# Editing a minibinder against TusB

The target is the sulfurtransferase complex subunit TusB from Halieaceae, possibly a single domain of it.

Target sequence: MILHMLSASPRNAAFADCLRVAGDDDVLVLLGDAVYAAVPGSEGAQAIAARPLQVYVLASDAAAAGINDRLPPDCLLDMDGLVTLSETCPRQMAWY

The site combines strands near the two ends of the target chain with neighbouring helices and loops, and offers both hydrophobic and charged side chains. The binder is a 91-residue minibinder.

Starting design: SRRLGAEFFPIGFASNLDKNGRLLPPDRQRESSELSRRVRPPYARLVAGLSDAEAAARFRSELREFHPGLSDAQVEFYVEFDLHLYRRLAQ

Computed backbone of the complex, before any changes:
């Protein structure tokens, strides 16, 4: 189980590379410009939904993007929650 | 390799993929994770003696040196993440 910390925008090759490399049941955290891919109906959301991944969004970045109220309630993490998640996953990858 | 260890070992950016964009073998990934776990405790003790501003400056300098492809916003995210991580580890 790998934690993927994805901050590349959905138009960046690193976004597609992350989804191609991620294994089934890996954890995906959307950060920075990637948070827009959490918005239901977006192209990024469709690409993520095609994979059996656990998906979270950094709450502070979602708030800065103005999309908090459009997201599933159970997907939001704060920074302390993200650190806890990083300690439970044996490996982490960053995509930017 | 020691310069990679303090806070950046969970992040194995280029070390996650080979030249062809394929995931590195599990043994290579395990080596990176094992090194990271070994260096975190002594680094947390070092950081515990620093103010948040001093620790952040050190994290920022290391991120820019070892991960020059990060944008300024991305660097600041990892600085904040490392502050939370290392303050927790020092408790």
């Amino acid at each position: 189980m790998i934690l993927h910390m994805l901050s590349a925008s959905p138009r960046n090759a690193a976004f597609a590379d992350c989804l191609r490399v991620a294994g089934d049941d890996d954890v995906l955290v959307l950060l920075g410009d990637a948070v827009y891919a959490a918005v239901p109906g977006s192209e990024g959301a469709q690409a993520i939904a095609a994979r059996p991944l656990q998906v979270y969004v950094l709450a502070s970045d979602a708030a800065a993007a103005g999309i908090n109220d459009r997201l599933p309630p159970d997907c939001l993490l704060d920074m302390d929650g993200l650190v806890t998640l990083s300690e439970t996953c044996p490996r982490q990858m960053a995509w930017y | 390799s020691r310069r990679l260890g303090a806070e950046f070992f969970p992040i194995g950016f280029a070390s996650n993929l080979d030249k062809n964009g394929r995931l590195l073998p599990p043994d290579r990934q395990r080596e990176s994770s094992e090194l990271s776990r070994r260096v975190r405790p002594p680094y947390a003790r070092l950081v515990a003696g620093l103010s948040d501003a001093e620790a952040a400056a050190r994290f920022r300098s290391e991120l820019r040196e070892f991960h020059p492809g990060l944008s300024d916003a991305q660097v600041e995210f990892y600085v904040e993440f490392d502050l939370h991580l290392y303050r927790r580890l020092a408790q």

At the start, a binder loop carrying F13, N16, L17 and L23 lies against target V21 and the strand containing target M93. Binder helix 3 faces the helix containing target M79, D80 and V83. Below, target residues are always marked as such, and all others belong to the binder.

Every verdict on binding, like every structure, comes from computation rather than measurement. Each mutant is made from the best design so far, called the baseline, and compared with it.

## Mutant 1: F13Y/R40H/H67Q

True or false: compared with the baseline, F13Y/R40H/H67Q changes predicted binding very little.

Result: False; predicted binding deteriorates sharply. In the baseline, F13 rests on target A94, while R40 and H67 only graze target Q92 and Y96, respectively. The mutant has no reliable pose. Tyrosine's added hydroxyl may suit the site poorly, but no edit is isolated. The starting design stays.

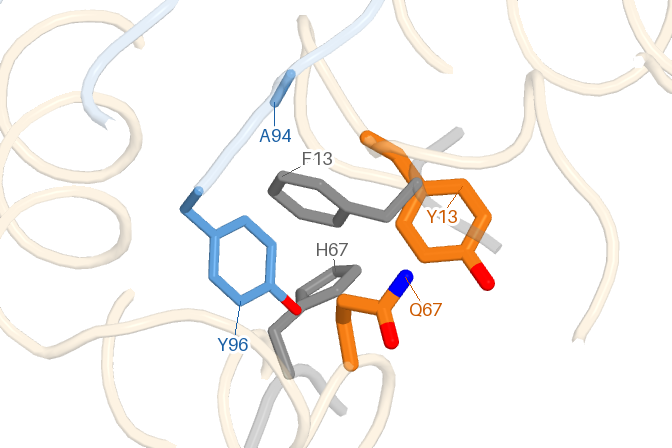
F13Y and H67Q on the baseline pose near target A94 and Y96, with old side chains gray, new ones orange and target residues blue. Dashes in these pictures mark polar contacts in a single prediction; the discussion ignores those that don't recur across predictions.

## Mutant 2: I11Y/R30Q/E80T

Gain, loss or no change in predicted binding from I11Y/R30Q/E80T?

Result: A large loss, and the edits are dropped. R30Q removes a positive charge near target R91, which should ease repulsion, yet the binder's placement becomes uncertain. Shortening E80, which lies against target M79, or enlarging I11 beside target M5 and Q92 may outweigh that relief.

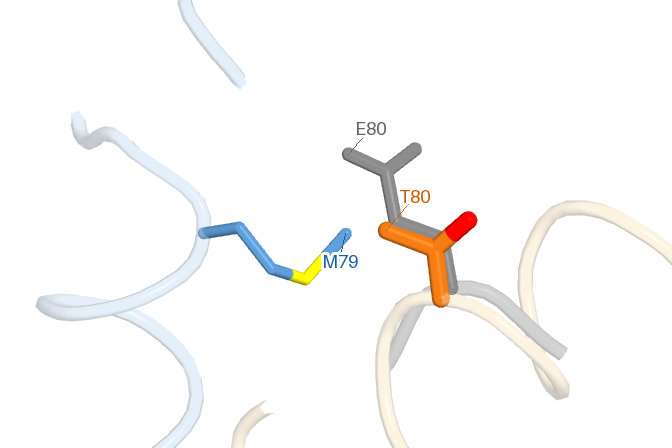
E80T beside target M79.

## Mutant 3: A14P/N16L

Would A14P/N16L likely compromise the binder's modelled hold on the target?

Result: Unlikely; the hold is predicted to tighten. N16 meets only target M93, whereas L16 also reaches target I2 and R91. Leucine plausibly suits these hydrophobic side chains and the arginine's carbon stem better than a polar amide does.

P14 brushes target Q92, where alanine has no steady contact, and may stiffen the loop. Elsewhere, F13 moves from target A94 to target Q92, and F77 and F81 gain packing against target M5. Neither edit can take sole credit, and both enter the baseline.

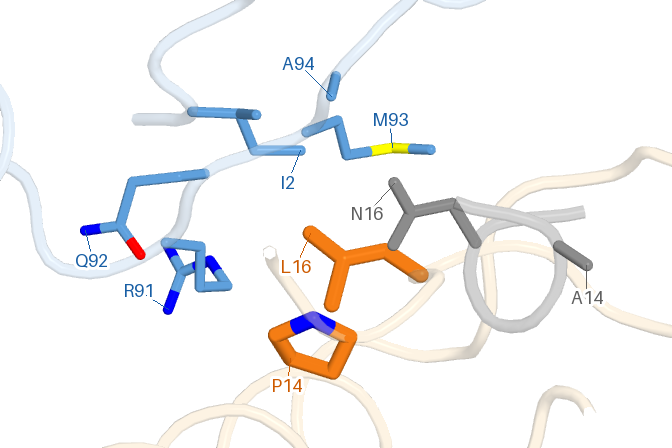
N16L and A14P with target I2, R91, Q92, M93 and A94.

## Mutant 4: F13Y/L16F/L23V

True or false: F13Y/L16F/L23V leaves predicted binding close to that of the baseline.

Result: False; predicted binding falls steeply. Y13 gains a hydrogen bond to target Q92 but leaves target M5. F16 keeps target M93 while losing target I2 and R91, and the shorter V23 hardly reaches target V21. Shape seems to matter here as well as hydrophobicity. The baseline stands.

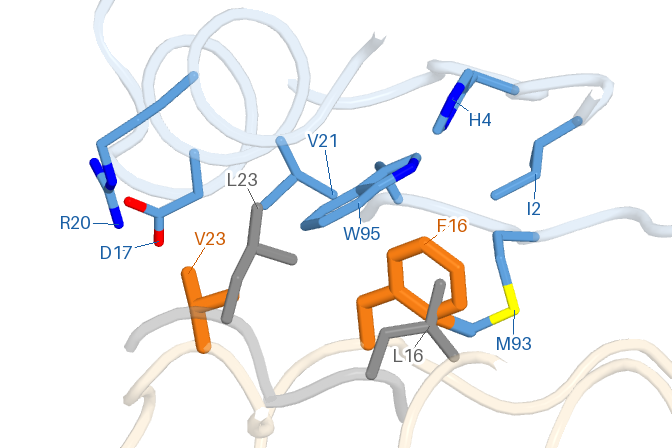
L16F and L23V, overlaid on the mutant's pose, near target I2, V21, M93 and W95.

## Mutant 5: H84T/R88F

Does H84T/R88F bring a gain, a loss or no change in computed binding?

Result: A heavy loss, so the baseline is kept. H84 lies on target M79 and hydrogen-bonds to target D80. R88 forms salt bridges with target D80 and E87, and hydrogen-bonds to target T84 and the backbone of target D80. Phenylalanine cannot supply these polar bonds and threonine has less reach than histidine, which may explain why no dependable pose emerges.

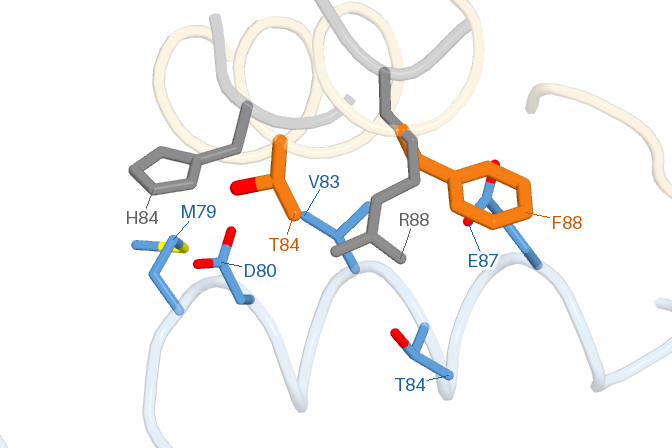
R88F and H84T on the baseline pose, with target M79, D80, V83, T84 and E87.

## Mutant 6: R37V/Q74K/E80V

Would R37V/Q74K/E80V be expected to loosen the binder's grip?

Result: Yes, severely, and the edits are discarded. In the baseline, R37 hydrogen-bonds to the backbone of target P90, Q74 hydrogen-bonds to target S7, and E80 rests on target M79. Valine's side chain cannot replace the arginine's bond, but without a trustworthy pose the cause remains open.

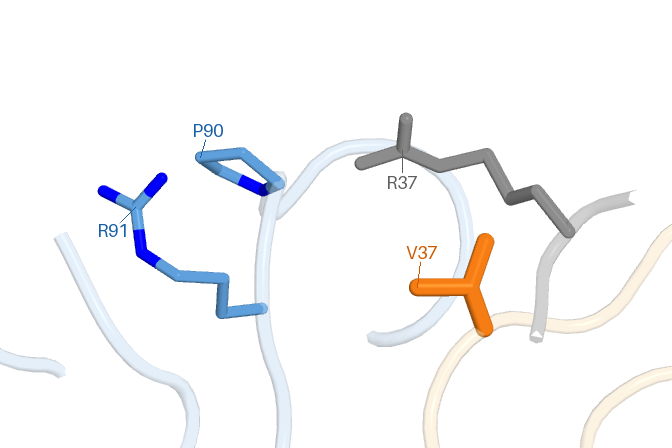
R37V on the baseline pose, beside target P90 and R91.

## Mutant 7: S33V/H84F

True or false: S33V/H84F makes little difference to computed binding.

Result: False; computed binding is far weaker. S33 only skims target P90 and R91, while H84 engages target M79 and D80. Phenylalanine keeps a ring but gives up the hydrogen bond, a possible cost that cannot be separated from S33V. The mutant's placement is uncertain, and the baseline stays.

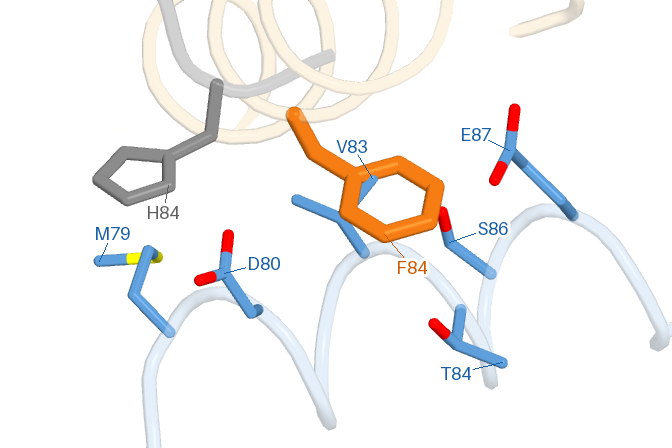
H84F on the baseline pose, near target M79, D80 and V83.

## Mutant 8: L17K/L85G

Gain, loss or no change in modelled affinity from L17K/L85G?

Result: A large loss, and neither edit is kept. L17 nestles among target V21, M93 and W95, whereas K17 merely grazes target A14, probably because its charge suits that hydrophobic patch poorly. G85 gives up leucine's packing against target V83 and E87 and may destabilize helix 3. L16 also loses target I2 and R91.

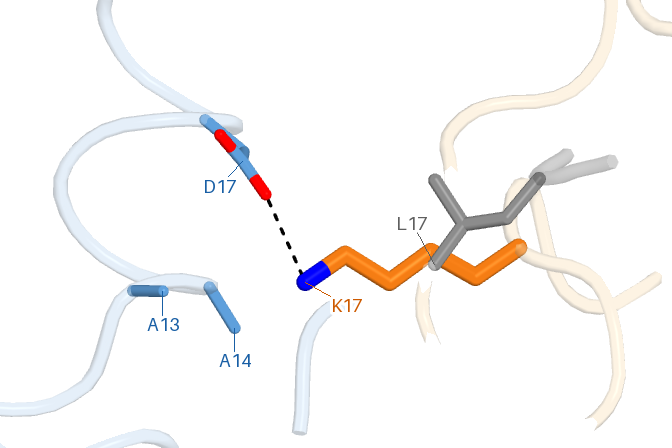
L17K, overlaid on the mutant's pose, near target A13, A14 and D17.

## Mutant 9: Q29R/V39R/H84E

Is Q29R/V39R/H84E likely to compromise the predicted hold?

Result: Yes, greatly, so the baseline remains. The binder adopts a different pose. Position 29 trades packing against target R91 for a salt bridge with target D61, E84 loses histidine's contacts with target M79 and D80, and position 39 has no steady contact either way. Repulsion may drive the move, since the old pose would put R29 by target R91 and E84 by target D80.

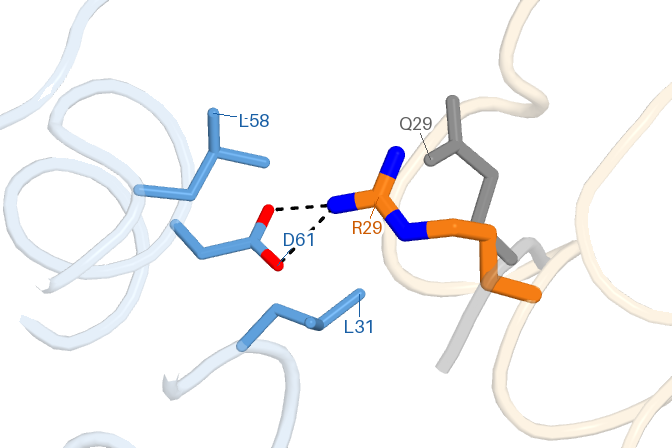
Q29R, overlaid on the mutant's pose, with target L31, L58 and D61.

## Mutant 10: R2S/S15D/Q74E

True or false: relative to the baseline, R2S/S15D/Q74E hardly alters predicted binding.

Result: False; predicted binding improves. E74 keeps glutamine's hydrogen bond to target S7 and now also packs against it. A carboxylate may be the better partner for the serine hydroxyl. Position 2 still has no steady contact, and position 15 still just brushes target M93. Each edit makes the binder more negative, so overall charge could also contribute. All three join the baseline.

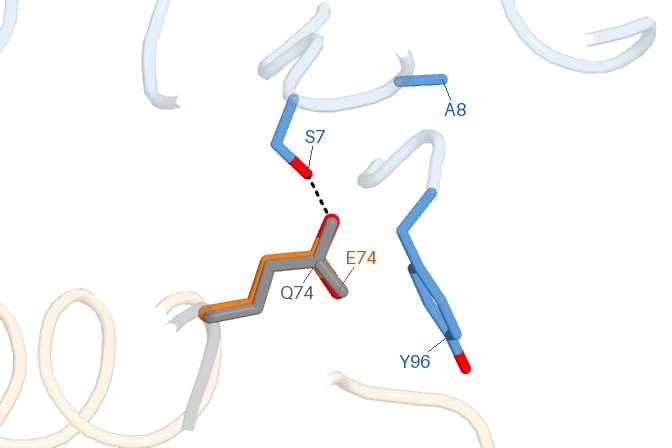
Q74E with target S7, A8 and Y96.

## Mutant 11: R37L/E74L/E80I

Is a gain, a loss or no change predicted for R37L/E74L/E80I?

Result: A steep loss, leaving the baseline as it is. R37 hydrogen-bonds to the backbone of target C89 and P90, and E74 to target S7. Leucine side chains can do neither job, and the branched I80 may fit target M79 differently. No reliable pose is available to test these inferences.

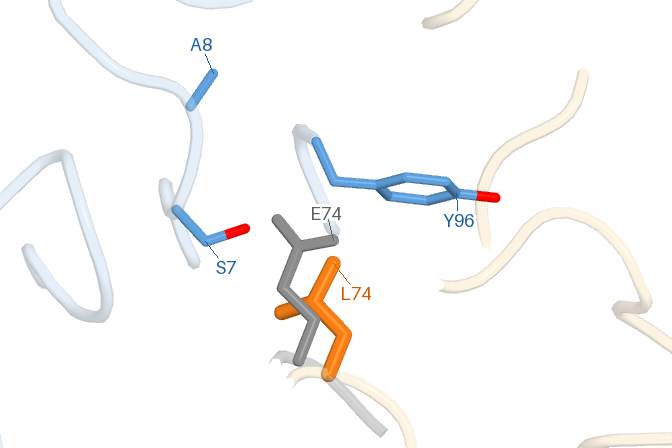
E74L with target S7, A8 and Y96.

## Mutant 12: F77H/R88I

Would F77H/R88I likely weaken the modelled grip?

Result: Yes, by a wide margin, and both edits are dropped. F77 sits in a hydrophobic pocket of target M5, L31, L58, M79 and L82, which the smaller, more polar histidine probably fills poorly. Isoleucine cannot reproduce R88's salt bridges to target D80 and E87. Either change could account for the lack of a convincing pose.

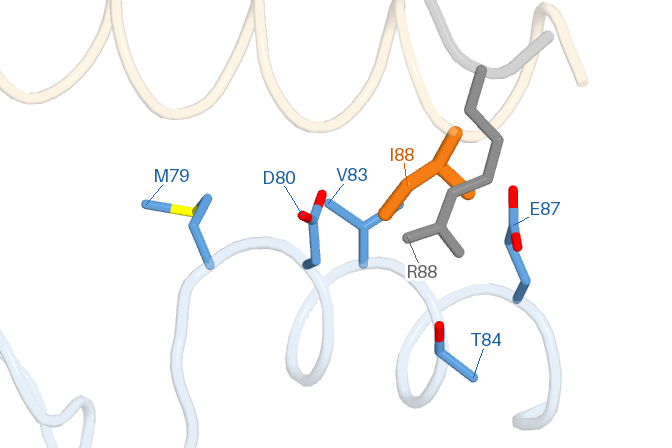
R88I on the baseline pose, near target D80, V83, T84 and E87.

## Mutant 13: L17K/L85V

True or false: L17K/L85V has little effect on expected affinity.

Result: False; expected affinity drops sharply. V85 preserves the packing against target V83, but K17 loses target V21, M93 and W95. The pose shifts, and F13 comes away from target M5 and Q92. As in mutant 8, burying a charge at position 17 looks like the main difficulty, although it is never tested alone. The baseline stands.

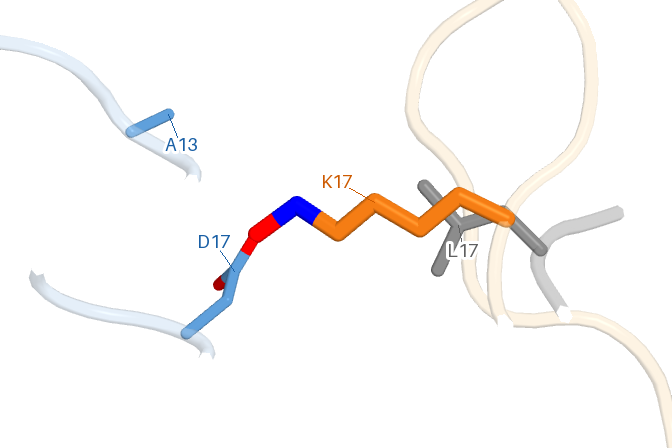
L17K, overlaid on the mutant's pose, near target A13 and D17.

## Mutant 14: F13Y/L17M

Gain, loss or no change in computed binding from F13Y/L17M?

Result: A large loss, so neither edit carries forward. Y13 gives up phenylalanine's packing against target M5 and Q92 and only skims target A94 and Y96. M17 retains target V21 and W95 but loses target M93. Both edits are chemically mild, which suggests that this loop needs a close fit.

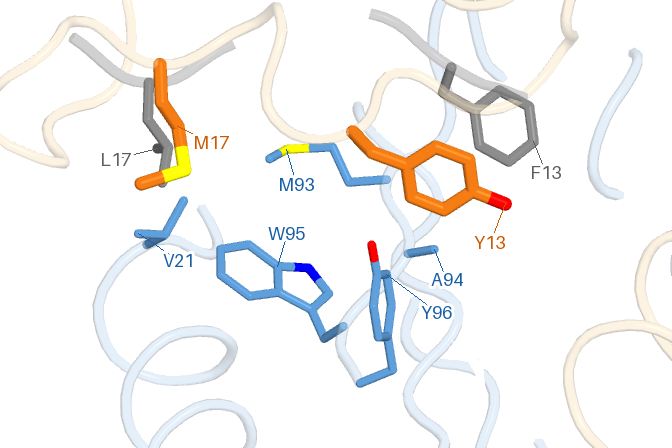
F13Y and L17M, overlaid on the mutant's pose, with target V21, M93, A94, W95 and Y96.

## Mutant 15: L17V/L23Y/Q29L

Would L17V/L23Y/Q29L be expected to compromise the hold?

Result: Yes, severely, and the baseline is kept. In a shifted pose, V17 retains only a faint contact with target V21. Y23 loses leucine's packing against target I2 and V21, and L29 loses glutamine's hydrogen bond to target R91. The backbone bond from G21 to target R20 also disappears. Valine may be too short and tyrosine too bulky to seat the loop.

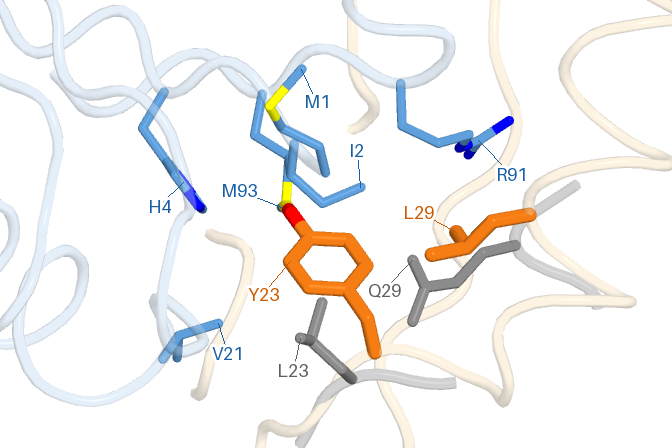
L23Y and Q29L, overlaid on the mutant's pose, near target I2, V21, R91 and M93.

## Mutant 16: R30I/E80V/R88L

True or false: predicted binding stays about the same with R30I/E80V/R88L.

Result: False; predicted binding deteriorates greatly. R30 hardly meets target R91 and E80 leans on target M79, so R88's bonds to target D80, T84 and E87 seem the largest sacrifice. That remains an inference, as the mutant cannot be placed reliably. The edits are discarded.

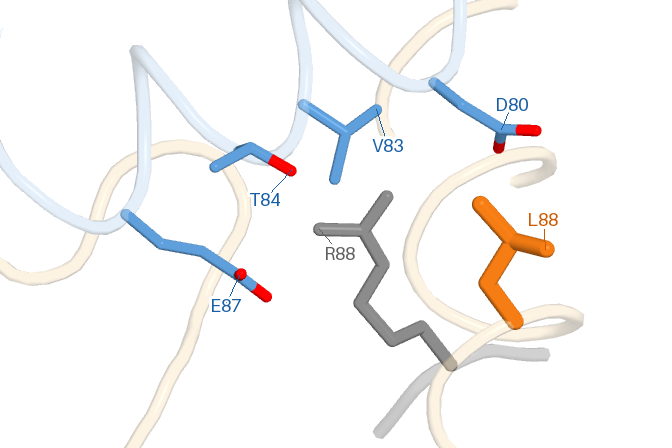
R88L on the baseline pose, with target D80, V83, T84 and E87.

## Mutant 17: L17A/L85M

Does modelled binding gain, lose or hold steady with L17A/L85M?

Result: It loses heavily, and the baseline remains. A17 no longer reaches target V21, M93 or W95, and M85 only grazes target V83, where leucine sits snugly. G21 again loses its bond to target R20. No charge is introduced, so lost hydrophobic packing is a plausible cause.

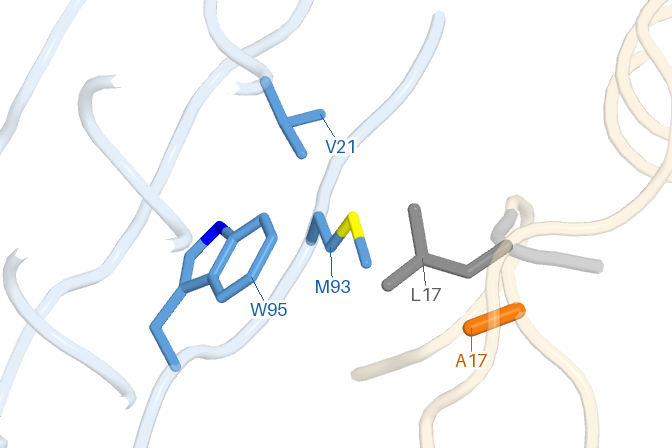
L17A with target V21, M93 and W95.

## Mutant 18: E74Q/H84S/R88K

Is E74Q/H84S/R88K likely to loosen the predicted hold?

Result: Yes, greatly, and the edits are dropped. Q74 already bonds to target S7 in earlier baselines, so its return seems unlikely by itself to explain the absence of a dependable pose. Serine offers target M79 less surface than H84 does. Lysine keeps R88's charge but lacks the broad guanidinium group that may be needed to span target D80, T84 and E87.

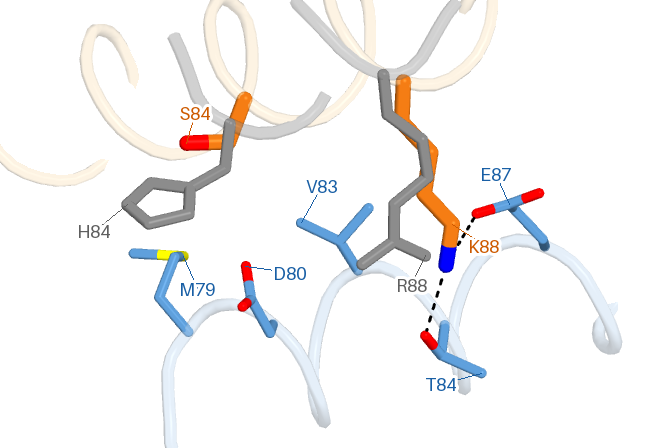
R88K and H84S with target M79, D80, V83, T84 and E87.

## Mutant 19: F13E/D15N

True or false: compared with the baseline, F13E/D15N changes computed binding very little.

Result: False; computed binding weakens, though less than in the other losses. E13 loses the ring's packing against target M5 and only brushes target Q92, while N15 loses a faint contact with target M93. F81 also leaves target M5. New packing of I11 against target A94 and Y78 against target M5 may partly compensate. The baseline stands.

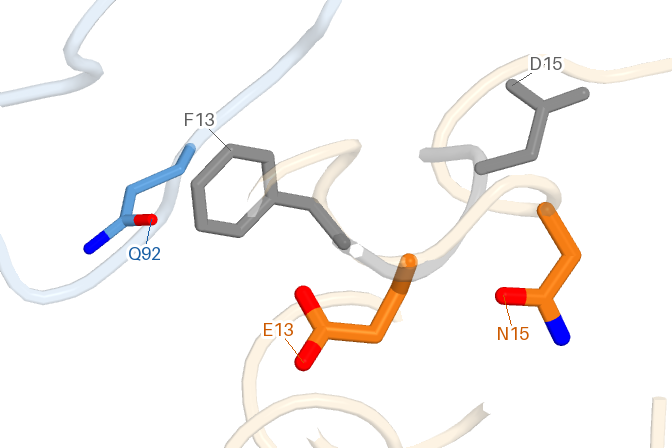
F13E and D15N, overlaid on the mutant's pose, beside target Q92.

## The final design and what TusB wants

The best design is mutant 10, which carries R2S/A14P/S15D/N16L/Q74E and is predicted to bind far better than the start.

Final sequence: SSRLGAEFFPIGFPDLLDKNGRLLPPDRQRESSELSRRVRPPYARLVAGLSDAEAAARFRSELREFHPGLSDAEVEFYVEFDLHLYRRLAQ

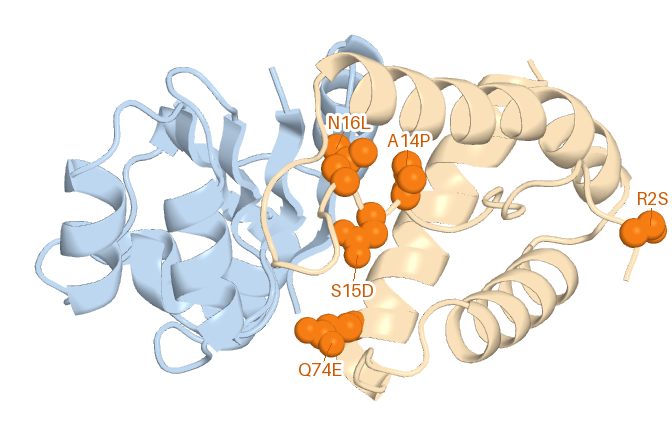
The final complex, with the target pale blue, the binder pale orange and side chains that differ from the start as orange spheres.

Every mutant combines edits, so preferences at single positions are inferred. In the binder loop, the predictions favor closely fitting hydrophobic side chains: F13 against target M5 and Q92, L16 against target R91 and M93, L17 among target V21, M93 and W95, and L23 against target I2 and V21. P14 may help to shape this loop.

On helix 3, they favor F77 and F81 over the hydrophobic surface around target M5, M79 and L82, flanked by E80 and H84 on target M79 and L85 on target V83. The surrounding polar groups call for matching partners: E74 for target S7, R88 for target D80, T84 and E87, and, from helix 1, Q29 for target R91 and R37 for the backbone of target C89 and P90.

The predictions disfavor charging, shrinking or enlarging the loop leucines, making F13 more polar, and exchanging the hydrogen-bonding side chains for hydrophobic ones. Even the mild edits F13Y, L17M and R88K appear only in mutants predicted to bind far more weakly, so this target seems to want particular side-chain shapes as well as compatible chemistry.